# Minibinder design review: L1 transposable element RRM domain-containing protein

The target is an L1 transposable element RRM domain-containing protein from Clupeocephala.

Target sequence: MPSKKQGKKDVAEGESAAETAGSMEEASSTASNDPVLLAIESLRLELGKVTTDIKESLKGEIATLERKIDAKFDAMQLIINDHRTTLEHLEQTVTASSDAVTKLQAHVKSLSEQVSELTEKCIDLEGRSKRQNIRIAGIREGLENGQGAREFVAKLLMEVLELDELPVLDRAHRALRSRPEDSDPPRQFIAQVHHGHTMENIMRKVSSQRKLTFNGRSIQIFRDYPSAVVKRRAAFARVRQILRDKPGVKFGILYPAKLRVMYSEGEKLFTDANEAWKFAIEQFGTNK

Starting binder: RRSRSRFSRLVQRLREQLAEYVREPRRNGEPISPDGVMEIMQEFFNAFNDDDDDDDGDFGDDDSDGDFLFELFIFLLAQEGGMSEDEAVALLYS

Folding the sequences together gives this model.
Amino acid sequence: MPSKKQGKKDVAEGESAAETAGSMEEASSTASNDPVLLAIESLRLELGKVTTDIKESLKGEIATLERKIDAKFDAMQLIINDHRTTLEHLEQTVTASSDAVTKLQAHVKSLSEQVSELTEKCIDLEGRSKRQNIRIAGIREGLENGQGAREFVAKLLMEVLELDELPVLDRAHRALRSRPEDSDPPRQFIAQVHHGHTMENIMRKVSSQRKLTFNGRSIQIFRDYPSAVVKRRAAFARVRQILRDKPGVKFGILYPAKLRVMYSEGEKLFTDANEAWKFAIEQFGTNK
Amino acid sequence: RRSRSRFSRLVQRLREQLAEYVREPRRNGEPISPDGVMEIMQEFFNAFNDDDDDDDGDFGDDDSDGDFLFELFIFLLAQEGGMSEDEAVALLYS
């Protein structure tokens, strides 16, 4: 703020040529004692003073306003600088967080792959454990009538499938849920066949016979697959339903869940039910 | 040809029975009881066995009518019950 207090300017009266003439006229006006001329002169002097006072007051007010504006601008600049510092820190924090997120995303991907690999291994191990298991549905509760479940199921299999000898079972039992009332549907049997060739012979006999009956009632015999395998095979159910209706088409599901289709143009294998569906619609033109 | 028509009607009847059975539990957000599902499955197996025989589409190593019917039942139960096949299998394997 430059101000030597309003650079009070020195106005020399020597610049007024009227001073020489004014001396003679002042004496003349005073000598005449004209009250109007004295009042006019007094009013001129007073007006000059008021004008000067107003100018000095406005200069002071403008200087004060300028100082206030500059002080507010400086205060705003400090706030802006503080915000810049905060933004730089925040930028560093965001960058660090972004890098951590990228690293975590890579770990999640790696863990997801490991989970997938372990899941497939668990399904394979469960499938090996159940390879020689069968399920039998439709056997009334209580028909075993105090017999051991292994003995009962072995005799049932030999009778229904007309086996040459009694199959060796490692175990046999009803499904583990509570025994239903006699009016309710019976629990399935689960049986493990000891010998692999016996298991293959049993399932070959099951596949060659359409109507399986025991004690005058229908039964169904099927493999005891892992739940994940049953799910994958069931995904082809709609496709298999369509293909069953098509003459000249043969199909089957290879373990664990590969749909094999043989038709006039050759053979196709599917691991994805959606691809098999698209193929079946395109190749055979079925509208469901 | 006639067995194809009969099987298609059998499957449609199964769909309708499952849809009717699950309607109230689904509307109410209640779990579906396995007992009624097992009854419908047994009726489906019985109706299949009473149909004319006509197994002429299979050639796979691990494929039987029992496997196909069970897997088809799982698919339809999941579809009509508004559940995953995993949930449907858990219901019937328990």
């Amino acid at each position: 703020m430059p101000s030597k207090k309003q650079g009070k300017k020195d106005v020399a009266e020597g610049e007024s040529a009227a001073e020489t003439a004014g001396s003679m006229e002042e004496a003349s006006s005073t000598a005449s004692n004209d009250p109007v001329l004295l009042a006019i002169e007094s009013l001129r002097l007073e007006l000059g003073k008021v004008t000067t006072d107003i100018k000095e007051s406005l200069k002071g007010e403008i200087a004060t306003l300028e100082r206030k504006i500059d002080a507010k601008f400086d205060a705003m600049q400090l706030i802006i600088n503080d915000h810049r510092t905060t933004l730089e820190h925040l930028e560093q924090t965001v960058t660090a967080s972004s890098d951590a997120v990228t690293k975590l995303q890579a770990h999640v991907k790696s863990l997801s792959e490991q989970v997938s690999e372990l899941t497939e291994k668990c399904i394979d191990l469960e499938g090996r454990s159940k390879r020689q298991n069968i399920r039998i549905a439709g056997i009334r509760e209580g028909l075993e009538n105090g017999q051991g479940a292994r003995e009962f199921v072995a005799k049932l299999l030999m009778e229904v499938l007309e086996l040459d000898e009694l199959p060796v079972l490692d175990r046999a039992h009803r499904a583990l849920r509570s025994r239903p009332e006699d009016s309710d549907p019976p629990r399935q049997f689960i049986a493990q066949v000891h010998h692999g060739h016996t298991m293959e012979n049993i399932m070959r006999k099951v596949s060659s016979q359409r109507k399986l009956t025991f004690n005058g009632r229908s039964i169904q015999i099927f493999r005891d697959y892992p739940s994940a395998v049953v799910k994958r095979r069931a995904a082809f159910a709609r496709v298999r339903q369509i293909l069953r209706d098509k003459p000249g088409v043969k199909f089957g599901i290879l373990y664990p869940a590969k749909l094999r289709v043989m038709y006039s143009e050759g053979e196709k294998l599917f691991t994805d039910a959606n691809e098999a569906w698209k193929f079946a619609i395109e190749q055979f033109g079925t509208n469901k | 040809r006639r067995s194809r028509s009969r099987f298609s009607r059998l499957v449609q009847r199964l769909r309708e029975q499952l849809a009717e059975y699950v309607r109230e539990p689904r509307r109410n957000g209640e779990p579906i009881s396995p007992d009624g599902v097992m009854e419908i499955m047994q009726e489906f197996f019985n109706a299949f066995n009473d149909d004319d025989d006509d197994d002429d589409g299979d050639f796979g190593d691990d494929d039987s009518d029992g496997d196909f019917l069970f897997e088809l039942f799982i698919f339809l139960l999941a579809q009509e019950g508004g559940m995953s096949e995993d949930e449907a299998v858990a219901l019937l394997y328990s």

All structures and binding outcomes here are computed by a model, and none has been measured.

## The binder's acidic loop and the helices beside it

The first mutant is G60N, in the binder's long acidic loop, where the glycine only grazes target F251 and G252. The modelled interaction gets stronger, and this becomes the current lead. N60 hydrogen-bonds to the backbone of target L243 and V249, rests against K250 and F251, and pairs its own backbone with that of F251. Binder D61 gains a salt bridge to target R240, though D62 loses one to R223. The asparagine amide probably anchors the loop through backbone groups that glycine cannot reach.

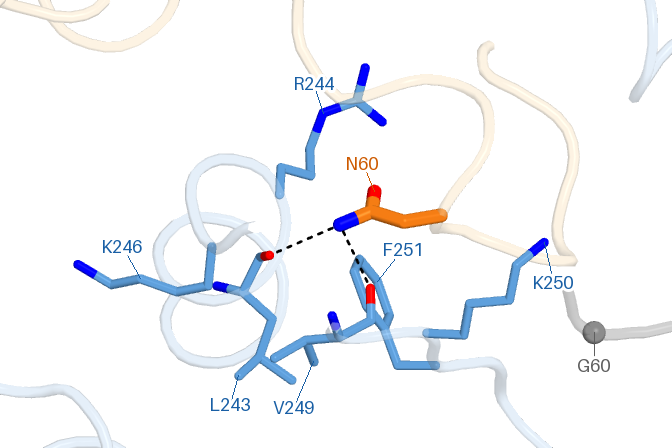
G60N near target L243, V249, K250 and F251, with the old side chain in gray, the new one in orange and target residues in blue. Dashes in these pictures mark polar contacts in a single prediction; the text counts only contacts that most of the models share.

Next comes D63P/S64D/F68I/F70I. Binder D63 forms salt bridges with target R233 and R240, and S64 touches V206 and S207. In binder helix 3, F68 lies against target R240 and R244, and F70 against F222 and V230. The result is a weaker modelled interaction and a shifted pose. P63 makes neither salt bridge, although D64 finds one with target R223. I68 trades R244 for F251, and I70 keeps only F222. Lost charge pairing and smaller side chains could both contribute.

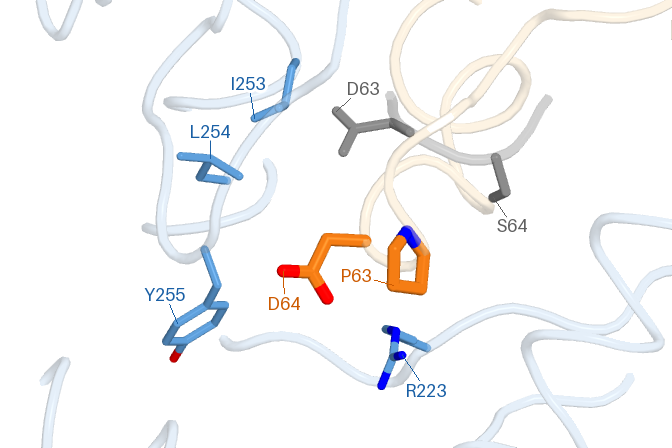
D63P and S64D beside target R223, I253, L254 and Y255.

F45L changes a ring in binder helix 2 that sits against target A137 and Q220. With this change alone, the modelled interaction gets much weaker, and the binder can no longer be placed reliably. Leucine is also hydrophobic, so this patch of target strands seems to need the size or flat face of phenylalanine.

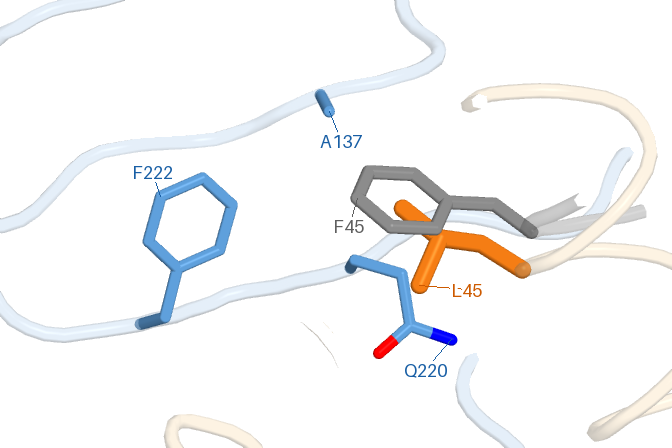
F45L with target A137, Q220 and F222.

Back in the loop, D55P replaces an aspartate that just brushes target R210. The modelled interaction is essentially unchanged, and the current lead stays. P55 has no lasting contact with the target, which suggests that the position contributes little.

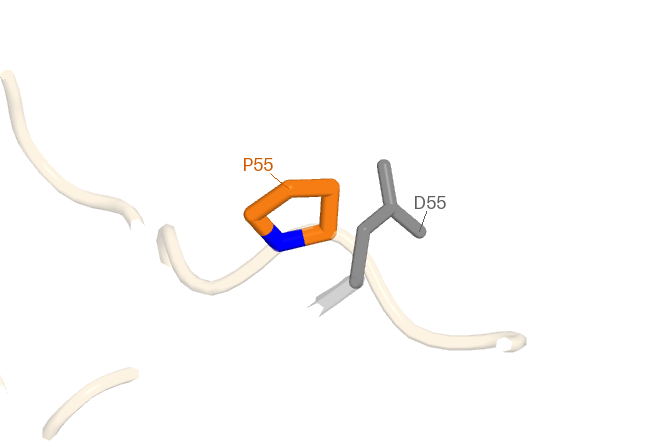
D55P, with no target residue near enough to be drawn.

In D61I/D63N/F68K/F70W, binder D61 starts out paired with target R240 and R244, and D63 with R233 and R240. F68 covers R240 and R244, while F70 meets F222 and V230. The modelled interaction weakens sharply, leaving no dependable pose. Removing the acids and adding a lysine beside target arginines is a likely cause, though the bulkier W70 may share the blame.

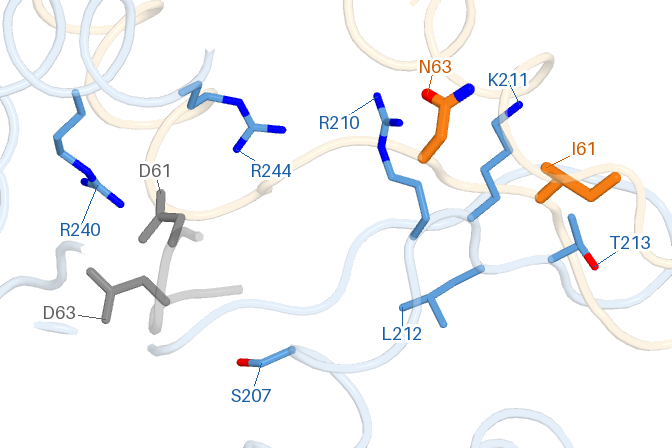
D61I and D63N among target S207, R210, R240 and R244.

E39Y/F59Y/D63L/D86A is spread more widely. Binder E39 touches target P185, F59 skims S208 and K250, D63 pairs with R233 and R240, and D86 pairs with K231. Here the modelled interaction gets far weaker, and no trustworthy complex emerges. Neither leucine nor alanine can form the salt bridges of the aspartate it replaces, which may explain the drop, but no change is tested alone.

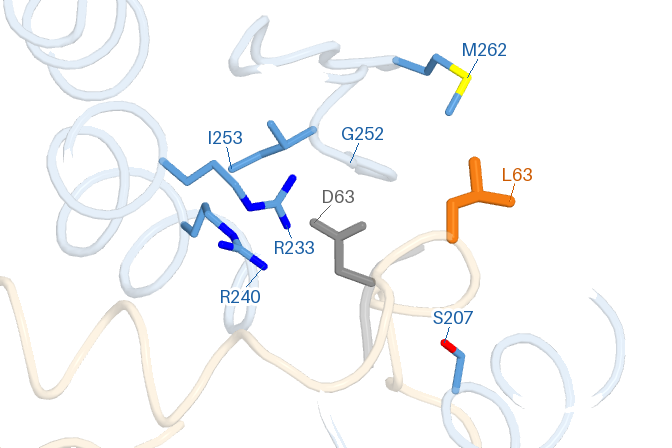
D63L near target R233, R240, G252 and I253.

## Binder helix 4 and the surface around target V230 and K231

D52M/Y93W alters a loop aspartate that hardly reaches target K211 and a helix 4 tyrosine that leans on R135. The modelled interaction gets much stronger, and both changes enter the current lead. W93 keeps target R135, extends to F222, R223, D224, S227 and V230, and hydrogen-bonds to the backbone of Y225. M52 makes no steady contact. The larger indole, which combines a broad face with a hydrogen-bond donor, is the likelier source of the gain, although an indirect effect of M52 is possible.

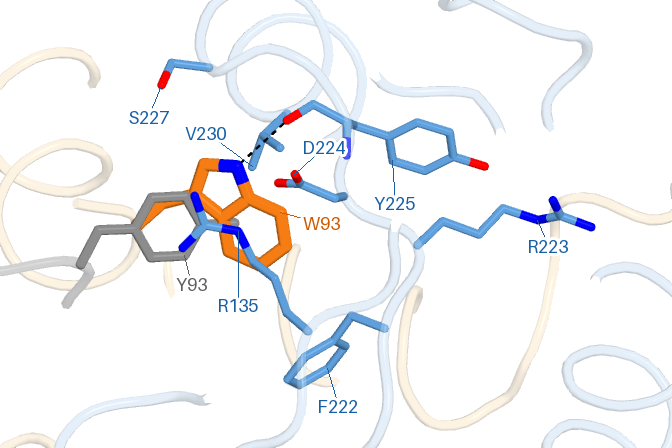
Y93W with target R135, F222, R223, Y225, S227 and V230.

The following mutant is F48W/E85K. Binder F48 rests on target R210, and E85 on K231. This pair makes the modelled interaction weaker. W48 keeps R210 and adds R244, while K85 still touches K231, so lost contacts at these positions do not explain it. Repulsion between the lysines is plausible, but the tryptophan's part is unknown.

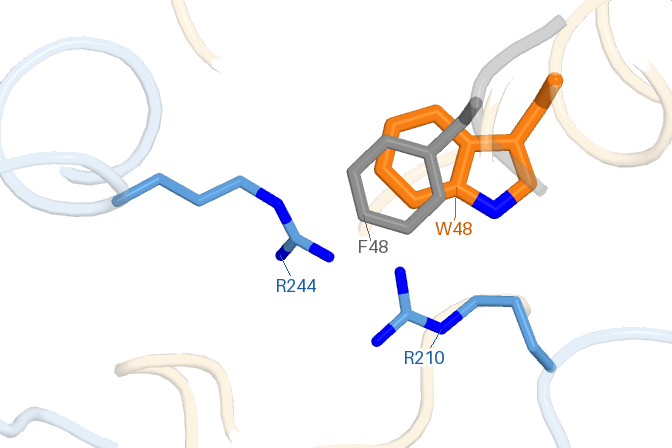
F48W beside target R210 and R244.

N46Q/D51E/L72G/V89W involves binder N46, which lightly touches target S218, and D51, which has no regular partner. L72 contacts target A237, and V89 nestles among S227, V230 and K231. A far weaker modelled interaction follows, with no reliable placement. Tryptophan may be too large for the valine's site, and glycine may destabilize helix 3, but these effects cannot be separated.

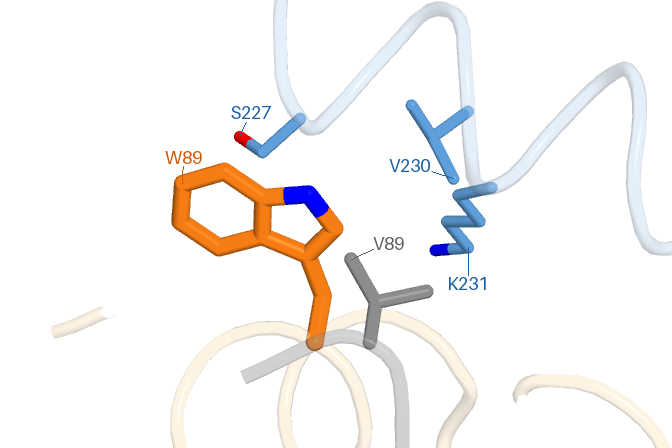
V89W near target S227, V230 and K231.

E85R changes only the binder glutamate lying against target K231. The modelled interaction gets much weaker, and the pose becomes uncertain. Both basic replacements at position 85 have now appeared in weaker mutants, which suggests that positive charge is unwelcome beside K231.

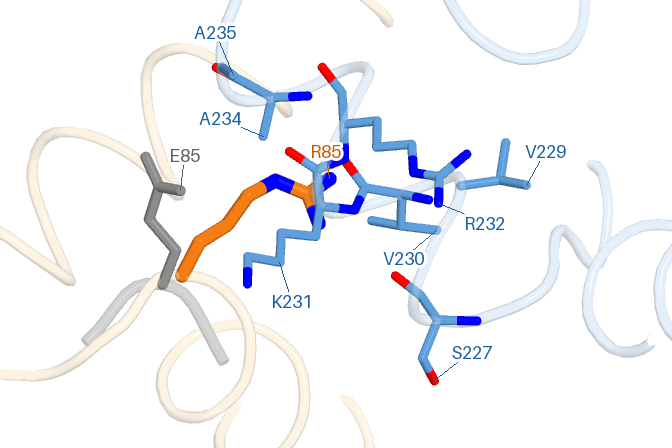
E85R with target V230, K231, R232 and A234.

## The surface around target R210, F222 and R240

In L10I/N49A, binder L10 has no consistent target contact and N49 touches K211. The modelled interaction holds about level, so neither change is kept. I10 stays clear of the target, and A49 meets R210 and K211, while binder D65 loses its salt bridge to R210. The amide at position 49 appears dispensable.

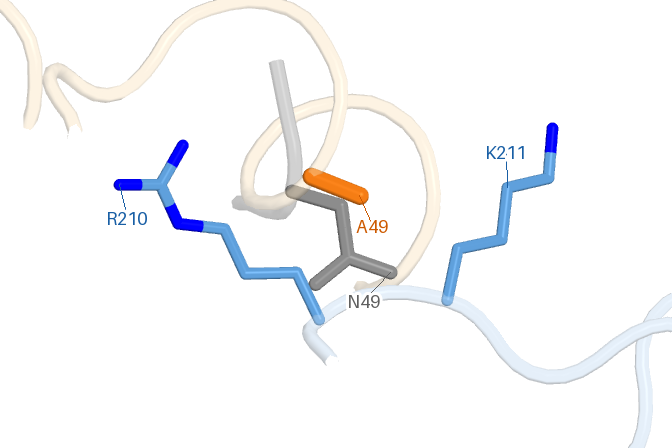
N49A beside target R210 and K211.

D67Q/S94N changes a binder aspartate in faint contact with target F222 and R233, and the terminal serine, whose backbone hydrogen-bonds to R135. There is little difference in the modelled interaction, and the current lead stands. Q67 settles against target F222 and Y225 and hydrogen-bonds to the backbone of R223, whereas N94 loses the R135 bond and only grazes S227. Gain and loss may cancel, or both may be minor.

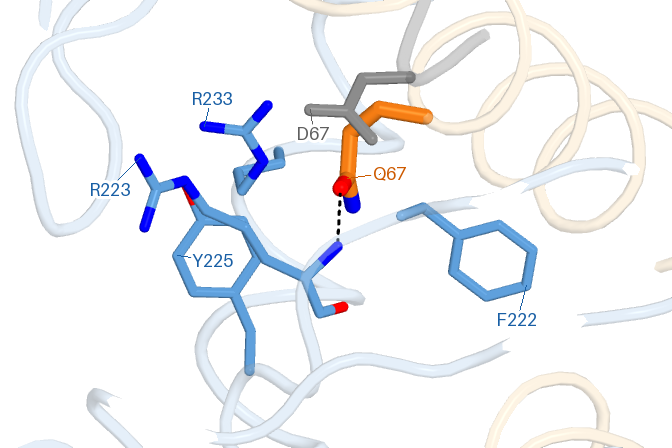
D67Q among target F222, R223, Y225 and R233.

D53E lengthens a loop acid at the fringe of target R210. The modelled interaction stays about the same, and the change is dropped. E53 makes the same marginal contact, so the extra reach apparently adds nothing.

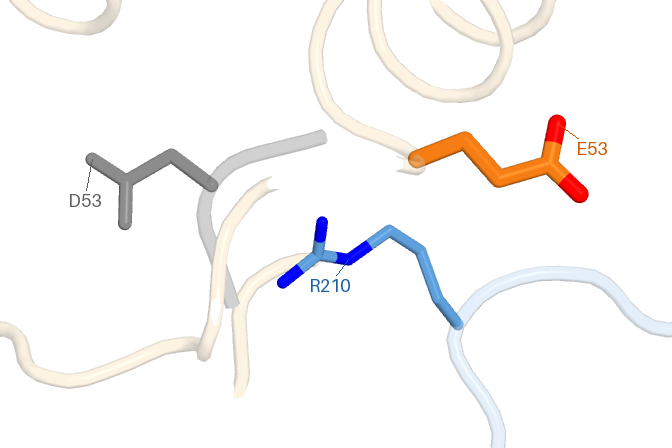
D53E near target R210.

With F68E/D86Q, the binder gives up a ring lying across target R240, Q241 and R244, and an acid paired with K231. The modelled interaction becomes much weaker, and no convincing pose is found. Glutamate might seem suited to arginines, but it cannot cover their flat guanidinium groups and aliphatic stems as a ring can. Losing the D86 salt bridge could equally be responsible.

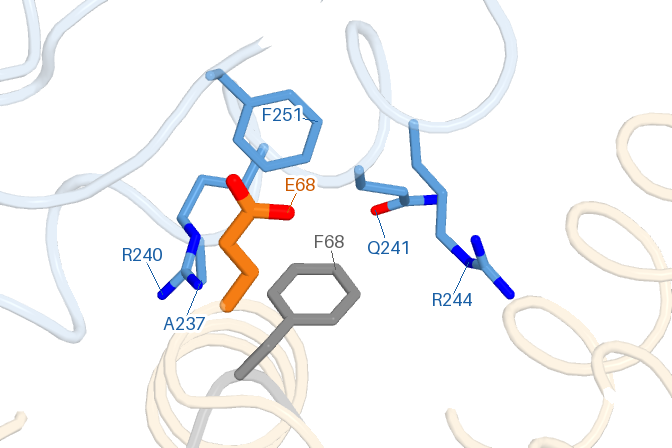
F68E with target A237, R240, Q241 and R244.

## Binder helices 2 and 3, and the target loop around D184

M38R/E39R/D67Q/Q79E changes binder M38, which touches target P185, and D67, which skims F222 and R233. Neither E39 nor Q79 has a steady contact in the current lead. The modelled interaction gets stronger, the pose shifts, and all of these changes are carried forward.

R39 forms a salt bridge with target D184, and binder D35 no longer sits close to that acid. R38 lies against target R177 despite their like charges, Q67 repeats its earlier contacts, and E79 has no steady partner. Better charge matching around D184 is a reasonable explanation, since D67Q brought no net gain alongside S94N, but no single change can be credited.

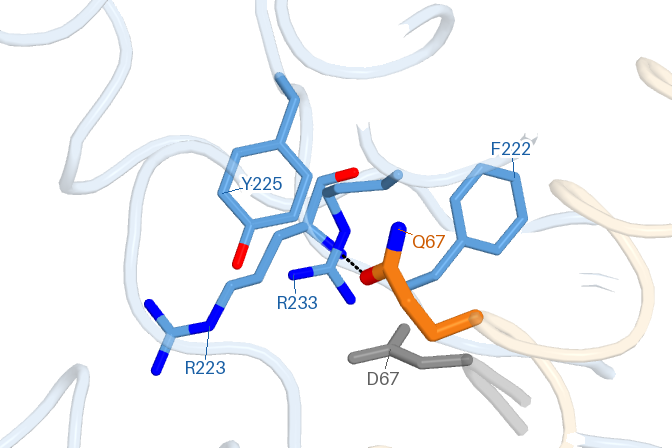
D67Q with target F222, R223, Y225 and R233.

## What the target wants from a binder

The best design is M38R/E39R/D52M/G60N/D67Q/Q79E/Y93W. Its modelled interaction is much stronger than that of the starting binder, and its interface is predicted with confidence.

Final binder: RRSRSRFSRLVQRLREQLAEYVREPRRNGEPISPDGVRRIMQEFFNAFNDDMDDDDGDFNDDDSDGQFLFELFIFLLAEEGGMSEDEAVALLWS

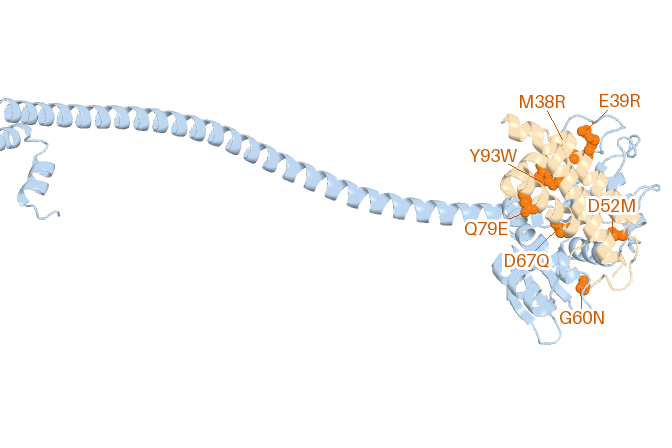
The whole final complex, with the target in pale blue, the binder in pale orange and side chains that differ from the start as orange spheres.

The predictions favor aromatic side chains at several binder positions. The clearest case is F45 against target A137 and Q220, where leucine does not suffice. F68 over target R240 and R244, and F70 against F222 and V230, also look worth keeping, though both were changed only in combinations. Tryptophan is favored at binder position 93, but its broad contact depends on the pose: in the final complex it touches just R135 and Q188.

Among polar residues, the predictions favor binder N60 for bonding to the target backbone at L243 and V249. With less direct evidence, they favor binder D61 and D63 facing target R233, R240 and R244, and D86 facing K231. Positive charge appears to suit binder position 39, opposite target D184. Binder positions 10, 49, 53 and 55 tolerate the replacements tried.

The predictions argue against a basic residue at binder position 85 and against giving up the ring at 45. More tentatively, they discourage neutralizing the acids at 61, 63 and 86, placing either charge at 68, or crowding the site of V89.